A nanobody against an HTH deoR-type domain-containing protein

Target, possibly a single domain of the protein: MGVLKIESDSLKHLTSLIEKLVSQKDERRIGRAEFAHLLNIEPETLDRKIRDGLITRPFKDGRKSYWFSSYVQTIVKDTTNSANIATE

Starting nanobody (both chains are numbered sequentially): QVQLVESGGGVVQAGGSLRLSCAASGSTSSITTMAWYRQAPGNVRRLVAAIITRNGITNYEDSVRGRFTISRDNAENTVSLQMNSLKPEDTAIYYCNVAINRRGSDYSDESWGQGTQVTVSS

Modelled complex:
């Protein structure tokens, strides 16, 4: 069985994308509606979670509120773990 | 009703470290989140780091992640900000903030400290 050769513009493109991701900090700003969607809740429920101290207050860009994607991932992960623990 | 007292500010060379501390007193049982904000000259006050009192989850502004560490002493309602690898752009007045869950209040129900100056010289 010989080794398959893969040479294409697609491979060069993928390599370039990987290099871009590695060379830059990969934080994205996540707004209220998107954060609520990722938690599978209504935005008003997200607001309540912020008021109740389950989610920190957002960073601001003018009147727009956002959280950094690393924080959002932590909250999504924690919510999933807490739900699993509660069912047991 | 909640009083906040900051300490630990000062002048430091770039690359240096400072530790800010904020002690909360008064009706502290209603505090849900403790945070540090900063305000550079001519700019609005911006969130730097926050910690949720219930479970200790932290949140950091992108430019300070990896350099600053927020921590809380549960017994004393004290929040600290360890600031390492300081840069001239970290120069600002740093404010302690707490979020308070009270009846009849909006999301802006909070208390602020007086601020402590941090100056990083190059």
């Amino acid at each position: 069985m010989g080794v398959l050769k893969i040479e294409s513009d697609s491979l060069k493109h993928l390599t370039s994308l990987i290099e871009k991701l590695v060379s830059q900090k990969d934080e994205r700003r996540i707004g209220r509606a998107e954060f609520a969607h990722l938690l599978n809740i209504e935005p008003e429920t997200l607001d309540r979670k912020i008021r109740d101290g389950l989610i920190t207050r957002p960073f601001k860009d003018g009147r727009k509120s956002y959280w950094f994607s690393s924080y959002v991932q932590t909250i999504v992960k924690d919510t999933t773990n807490s739900a699993n623990i509660a069912t047991e | 009703q909640v009083q906040l007292v900051e300490s630990g500010g000062g002048v430091v060379q770039a690359g240096g470290s400072l530790r800010l501390s904020c002690a909360a007193s008064g009706s502290t049982s209603s505090i849900t989140t403790m945070a540090w904000y900063r305000q550079a000259p001519g700019n609005v006050r911006r969130l730097v780091a926050a910690i949720i009192t219930r479970n200790g989850i932290t949140n950091y502004e992108d430019s300070v992640r990896g350099r600053f560490t927020i921590s809380r002493d549960n017994a004393e309602n004290t929040v600290s900000l360890q600031m390492n690898s300081l840069k001239p752009e970290d120069t600002a007045i740093y404010y302690c903030n707490v979020a308070i869950n009270r009846r009849g209040s909006d999301y802006s129900d909070e208390s602020w400290g007086q601020g402590t100056q941090v100056t990083v010289s190059s």

All structures here are computed, and every effect on binding is a prediction from those modelled interfaces, not a measurement.

Trial 1. The binder receives p.Asn97Tyr and p.Ser105Gln in CDR3, where Asn97 grazes target Arg57 and Ser105 has no consistent partner. Against the starting design, which is the first template, the pair is predicted to give a poorer binder. The variant has no reliable placement on the target. A tyrosine ring may be too bulky beside target Arg57, though either substitution could be responsible.

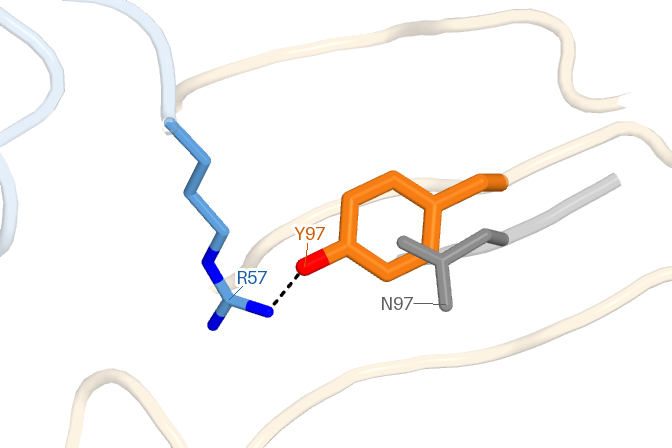
Binder p.Asn97Tyr beside target Arg57, with the old side chain in gray, the new one in orange and target residues in blue. Throughout, dashed lines are the polar contacts of just the one model drawn; the text counts only contacts that most of the models share.

Trial 2. In CDR3, p.Gly104Leu replaces a residue with no lasting target contact, and p.Ser108Thr one that brushes target Arg57. The pair leaves the binder about equally good in the prediction, so the template stays. Leu104 finds no partner, while Thr108 hydrogen-bonds to the backbone of target Arg51. The contacts do not explain why that bond brings no benefit.

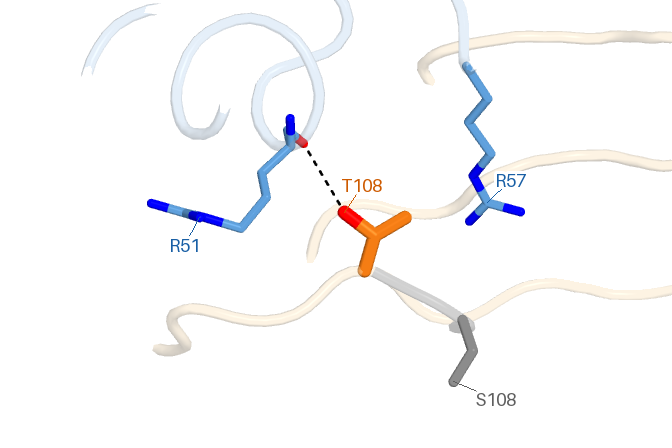
Binder p.Ser108Thr with target Arg51 and Arg57, the old binder overlaid on the new pose.

Trial 3. The substitutions are p.Asn59Leu in CDR2 and p.Asn101Glu in CDR3. Asn59 hydrogen-bonds to target Thr56 and rests against Thr56, Phe59 and Tyr71, while Asn101 skims target Arg51 and Asp52. Predicted binding drops, and the variant is set aside. Its position on the target is uncertain. Leucine cannot make the side-chain hydrogen bond of asparagine, and glutamate could be repelled by target Asp52, so both are plausible causes.

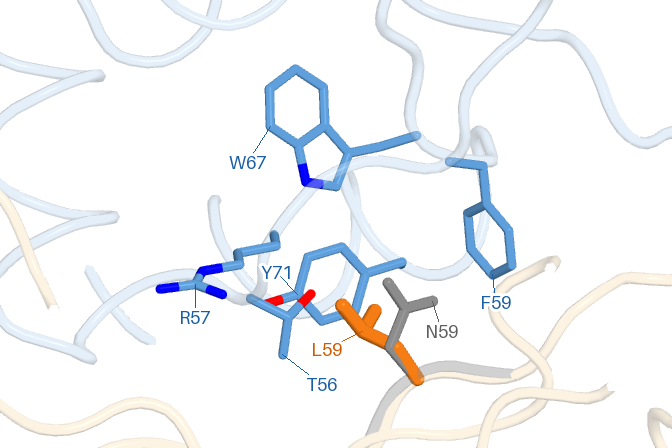
Binder p.Asn59Leu overlaid on the earlier pose, near target Thr56, Phe59 and Tyr71.

Trial 4. A single CDR3 substitution, p.Ala99Glu, alters a residue in light contact with target Arg57. Against the template, it is predicted to make a poorer binder and is not kept. No dependable complex emerges. An acid beside an arginine looks attractive, but this position may have room only for a small side chain.

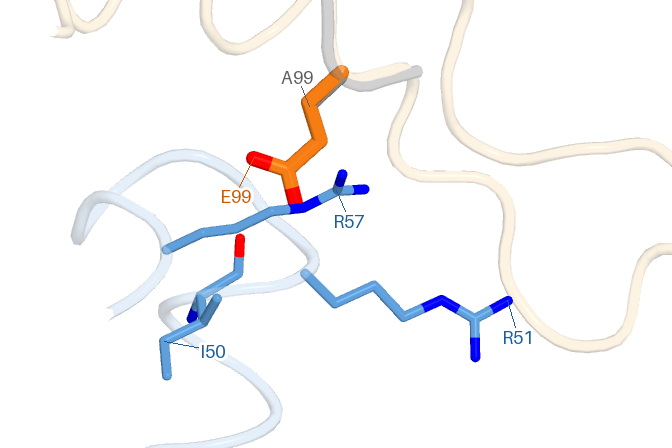
Binder p.Ala99Glu overlaid on the earlier pose, near target Arg51 and Arg57.

Trial 5. In CDR1, p.Thr33Glu replaces a threonine that only brushes target Gly53 and Thr56. It leaves the binder stronger by prediction and enters the template. Glu33 lies against target Thr56 and Arg57, forming a salt bridge with Arg57 and a hydrogen bond to its backbone. Binder Asn97 now hydrogen-bonds to that arginine, Ala99 settles against it, and Ile52 meets target Gly53, although binder Arg46 loses its bond to the backbone of target Lys60. The longer, acidic side chain probably anchors target Arg57 where its neighbours can also engage it.

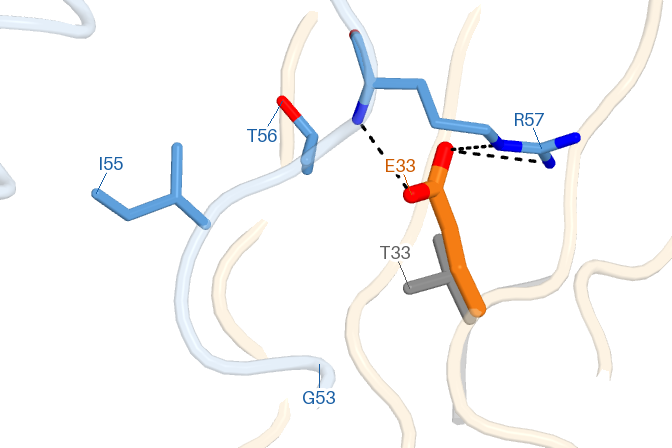
Binder p.Thr33Glu with target Gly53, Thr56 and Arg57.

Trial 6. Next come p.Ala35Ile in CDR1 and p.Ser108Gly in CDR3, at residues that graze target Arg57 and Arg51, respectively. Predicted binding falls sharply, and the template is retained. The variant cannot be placed with confidence. Branched isoleucine may crowd target Arg57, or glycine may loosen the loop.

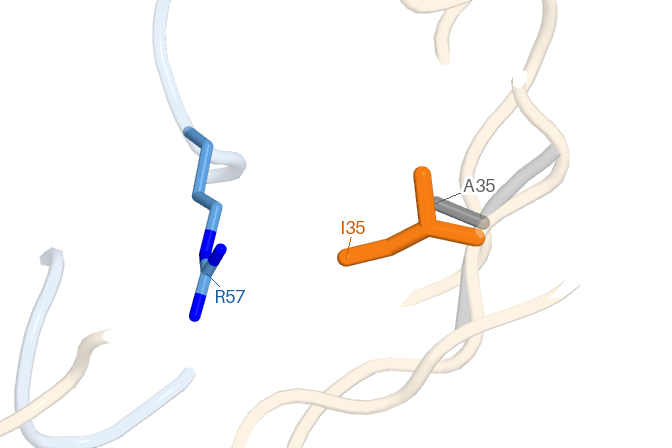
Binder p.Ala35Ile beside target Arg57.

Trial 7. Here p.Ala35Lys accompanies p.Ser105Thr. Ala35 sits at the edge of target Arg57, and the backbone of Ser105 hydrogen-bonds to target Arg51 in this template. The pair is predicted to give a much poorer binder and is discarded. Again the binding geometry is unresolved. Lysine would bring like charge toward target Arg57, but the similar result with isoleucine suggests size matters too, although neither is tested alone.

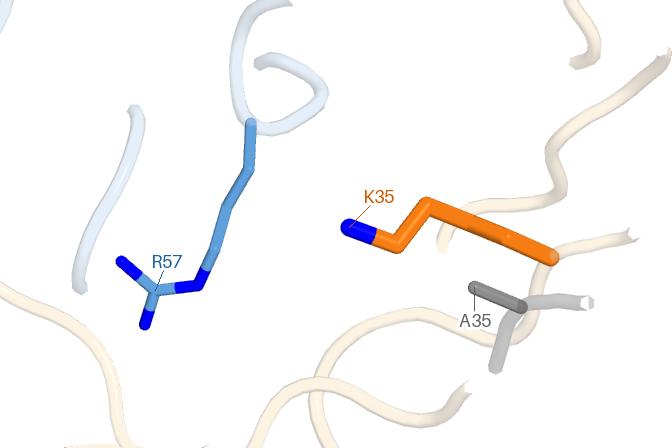
Binder p.Ala35Lys beside target Arg57.

Trial 8. Both p.Arg54Lys and p.Asn59Tyr lie in CDR2. Arg54 leans on target Leu54, and Asn59 holds its hydrogen bond to target Thr56 beside Phe59 and Tyr71. The pair leaves a far weaker binder in the model, so neither is adopted. No convincing pose is found. Lysine keeps the charge of arginine, making tyrosine the likelier culprit: its ring may not fit where the compact amide does.

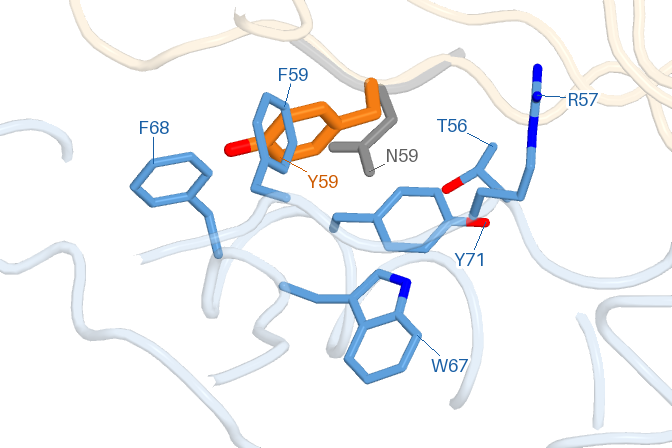
Binder p.Asn59Tyr overlaid on the earlier pose, near target Thr56, Phe59 and Tyr71.

Trial 9. The binder takes p.Ile52Met in CDR2 and p.Ser105Val in CDR3. Ile52 contacts target Gly53, Ile55 and Thr56, and Ser105 bonds through its backbone to target Arg51. Computed binding drops, and the template stands. Met52 exchanges target Gly53 for Leu54, Val105 loses hold of the target, and binder Asp62 comes near the like-charged target Glu27. Since methionine keeps comparable packing, the lost hydrogen bond and the repulsion may account for the decline.

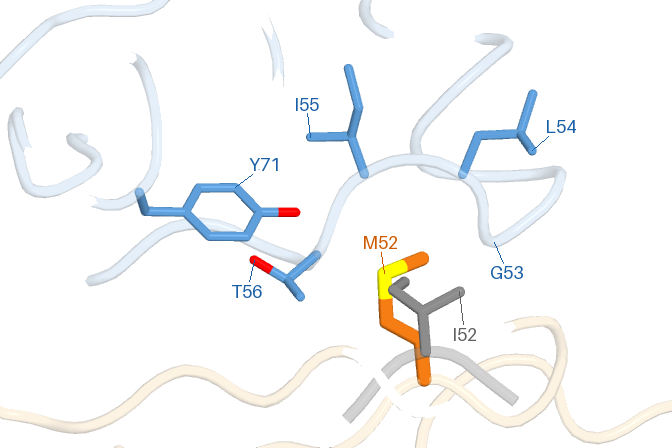
Binder p.Ile52Met with target Gly53, Leu54, Ile55 and Thr56.

Trial 10. This trial combines p.Thr32Tyr in CDR1 with p.Arg54Gln in CDR2, replacing residues that rest on target Gly53 and Leu54, respectively. Against the template, a poorer binder is predicted, and both are dropped. The model yields no trustworthy arrangement. Tyrosine could be too large so near the target backbone, or glutamine too short to cover target Leu54.

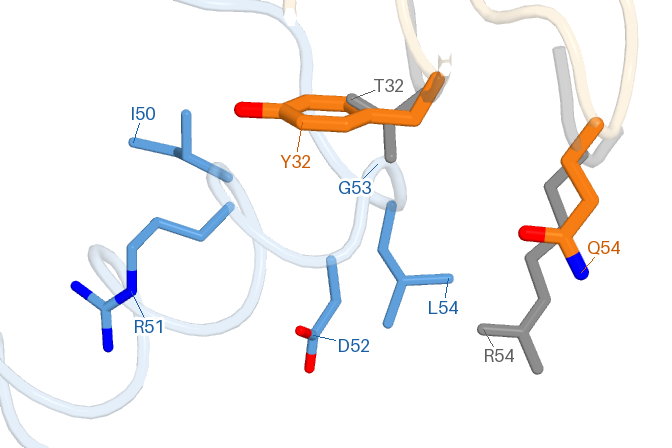
Binder p.Thr32Tyr and p.Arg54Gln near target Asp52, Gly53 and Leu54.

Trial 11. In CDR2, p.Thr58Phe changes a residue that skims target Tyr71, while in CDR3, p.Ala99Tyr changes one nestled against target Arg57. The pair leaves the binder weaker by prediction and is not carried forward. Its pose is uncertain. Phenylalanine may contribute, but tyrosine, like glutamate earlier, points to limited space at binder position 99.

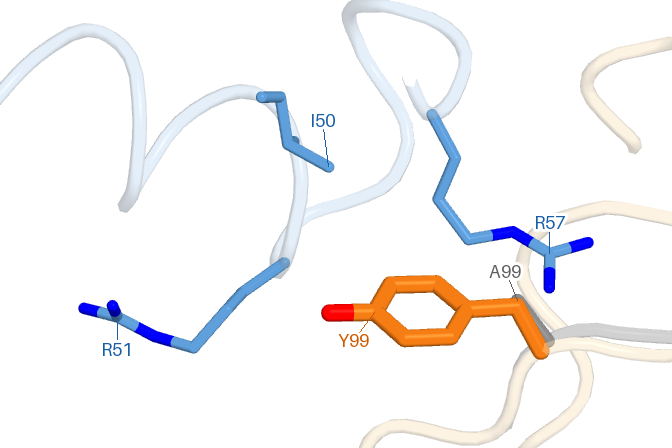
Binder p.Ala99Tyr near target Arg51 and Arg57.

Trial 12. The substitutions are p.Ile52Lys and p.Asn101Gly. Ile52 covers target Gly53, Ile55 and Thr56, and Asn101 lightly touches target Arg51 and Asp52. Predicted binding drops steeply, leaving the template unchanged. The variant finds no well-defined position. Burying a charge against this uncharged loop segment is probably costly, and glycine may also make CDR3 too flexible.

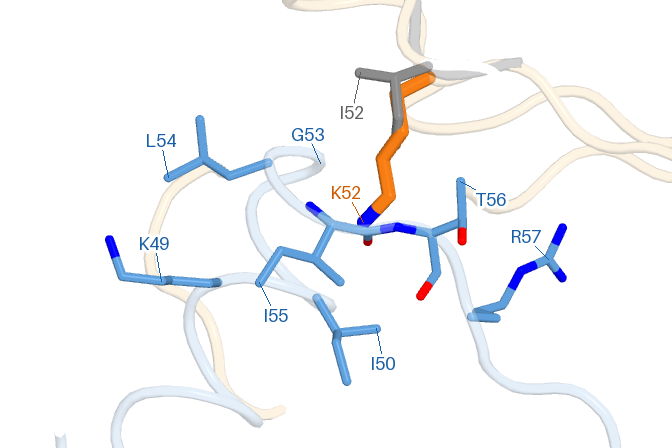
Binder p.Ile52Lys overlaid on the earlier pose, near target Gly53, Leu54, Ile55 and Thr56.

Trial 13. In CDR2, p.Ile57Arg replaces a residue lying against target Tyr71, and in CDR3, p.Tyr107Glu replaces one that grazes target Arg51. The pair is predicted to give a better binder and becomes part of the template. Binder Arg57 contacts target Tyr71 and Ile75 and forms a salt bridge with Asp78. Glu107 remains marginal, and binder Asp62 approaches target Glu27. Arginine plausibly suits this helix by laying its aliphatic stem along the nonpolar residues while its tip reaches the acid, though the glutamate may share the credit.

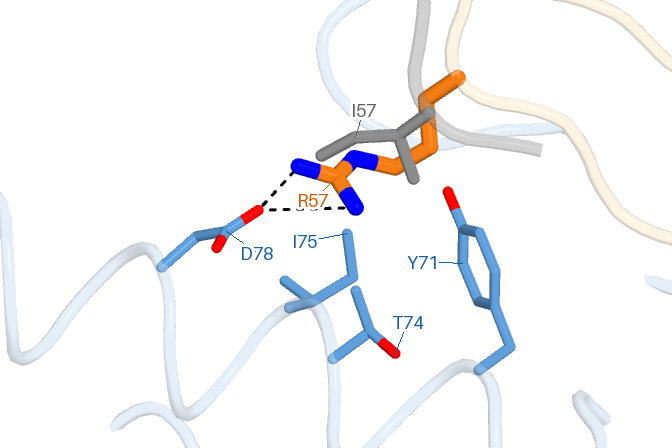
Binder p.Ile57Arg with target Tyr71, Thr74, Ile75 and Asp78.

Trial 14. Here p.Ile52Leu is paired with p.Asp106Gln. In the current template, Ile52 touches target Gly53 and Thr56, while Asp106 in CDR3 only brushes target Arg51. The pair leaves a much stronger binder in the prediction, and both substitutions join the template. Leu52 spans target Gly53, Leu54, Ile55 and Thr56, and Gln106 hydrogen-bonds to target Arg51 through both backbone and side chain. Leucine's branching may fit this loop more closely, and glutamine has longer reach than aspartate, but their contributions cannot be separated.

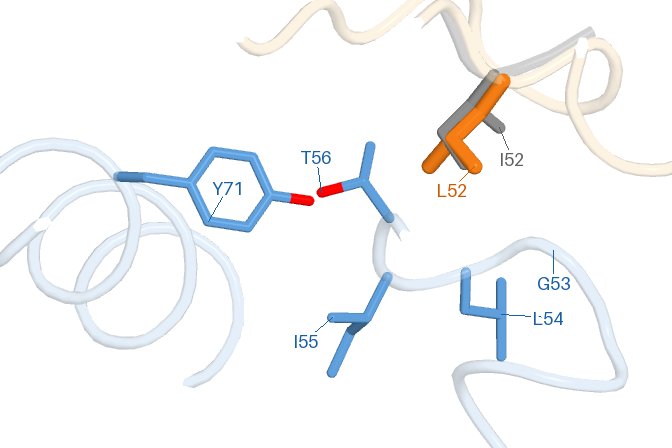
Binder p.Ile52Leu with target Gly53, Leu54, Ile55 and Thr56.

Trial 15. Both p.Asn101His and p.Gln106Glu are in CDR3. Asn101 now lies against target Arg51 and hydrogen-bonds to its backbone and to Asp52, while Gln106 bonds to Arg51. Predicted binding stays roughly level, and the template is kept. His101 retains contact with target Arg51 without the hydrogen bonds, and Glu106 scarcely reaches it. The contacts do not explain the level result, which suggests these particular bonds are dispensable.

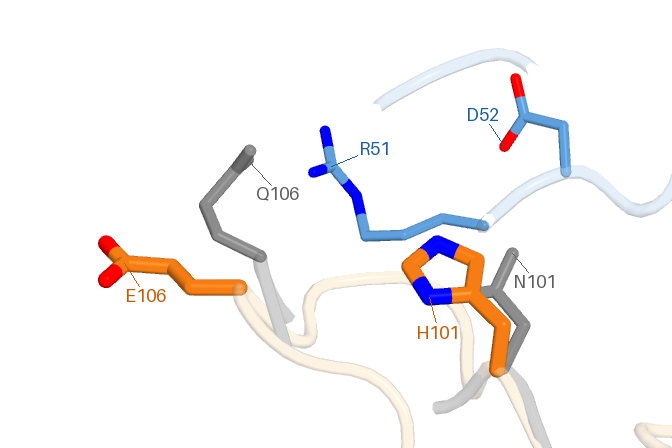
Binder p.Asn101His and p.Gln106Glu with target Arg51 and Asp52, the old binder overlaid on the new pose.

Trial 16. The binder receives p.Glu33Gln and p.Glu107Lys. Glu33 contacts target Thr56 and holds target Arg57 by a salt bridge and a bond to its backbone, while Glu107 grazes target Arg51. Against the template, the pair is predicted to give a poorer binder and is rejected. Gln33 preserves the packing and the backbone bond but not the salt bridge, binder Asn97 loses its bond to target Arg57, and Lys107 has no steady partner. Charge at position 33 probably matters, although lysine near target Arg51 could also cost something.

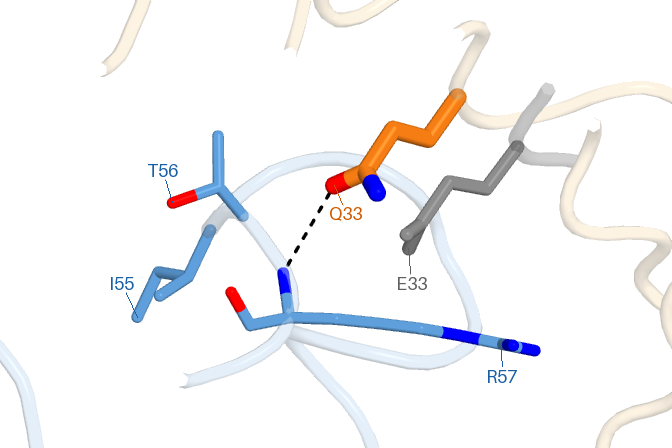
Binder p.Glu33Gln with target Ile55, Thr56 and Arg57.

Trial 17. In CDR2, p.Arg57Lys accompanies p.Asn59Phe. Binder Arg57 runs along target Tyr71 and Ile75 to pair with Asp78, and Asn59 bonds to target Thr56 beside Phe59 and Tyr71. The pair leaves a far weaker binder by prediction, so the template stays. No credible pose results. Lysine may reach the acid less well, but leucine, tyrosine and phenylalanine at position 59 all accompany losses, suggesting that the site favors a compact hydrogen-bonding side chain.

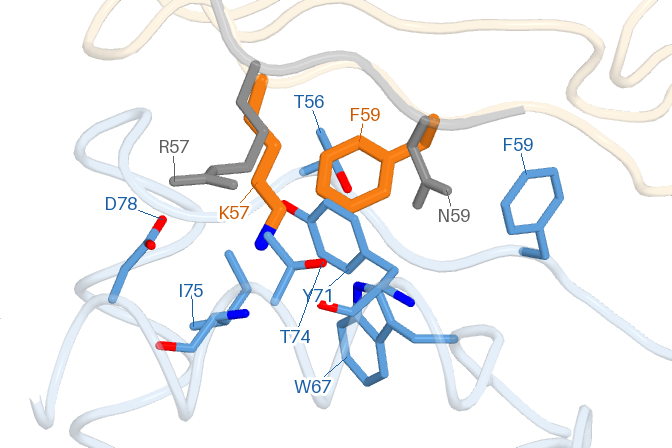
Binder p.Arg57Lys and p.Asn59Phe overlaid on the earlier pose, near target Thr56, Phe59, Tyr71 and Asp78.

Trial 18. On its own, p.Glu33Tyr replaces the glutamate that lies against target Thr56 and grips both the side chain and backbone of target Arg57. Predicted binding drops sharply, and the substitution is not kept. The variant has no reliable placement. Tyrosine removes the negative charge and adds a rigid ring, probably disrupting the contacts around target Arg57.

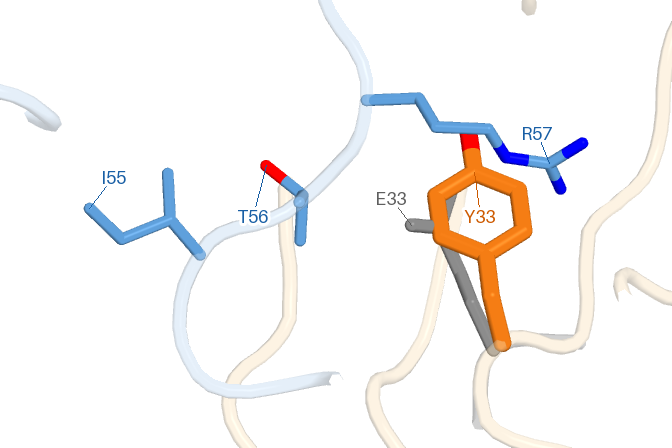
Binder p.Glu33Tyr overlaid on the earlier pose, near target Ile55, Thr56 and Arg57.

The best design overall is the template from trial 14, carrying p.Thr33Glu, p.Ile52Leu, p.Ile57Arg, p.Asp106Gln and p.Tyr107Glu. It is predicted to bind far better than the starting nanobody, with a confidently modelled interface.

Final nanobody: QVQLVESGGGVVQAGGSLRLSCAASGSTSSITEMAWYRQAPGNVRRLVAAILTRNGRTNYEDSVRGRFTISRDNAENTVSLQMNSLKPEDTAIYYCNVAINRRGSQESDESWGQGTQVTVSS

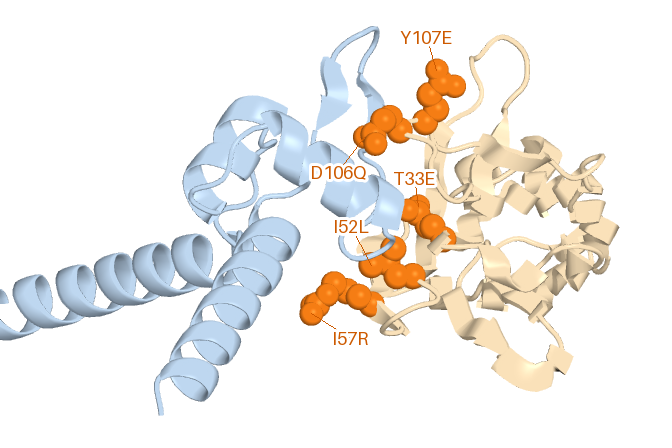
The final complex, with the target in pale blue, the binder in pale orange and the substituted side chains as orange spheres.

The predictions favor a binder built around the target loop from Gly53 to Arg57. The clearest preference is for glutamate at binder position 33, which engages target Arg57 alongside binder Asn97, Ala99 and Glu110. Beside it, the favored design has nonpolar leucine at position 52 over the loop, asparagine at 59 bonding to target Thr56, and arginine at 57 reaching target Asp78. Binder Arg54 covers target Leu54, framework Leu47 and Glu61 flank target Phe59, and Arg65 pairs with target Glu27. Binder Asn101 and Gln106 hydrogen-bond to target Arg51, but appear more replaceable.

The predictions disfavor losing the acid at binder position 33, enlarging the alanines at 35 and 99, placing a charge at 52, or putting hydrophobic or aromatic side chains at 59. Only positions 33 and 99 are tested singly, so the other preferences are less certain. Opposite charge alone is not enough: near target Arg57, an acid is predicted to help at position 33 and to hurt at 99, probably because it also needs room to fit.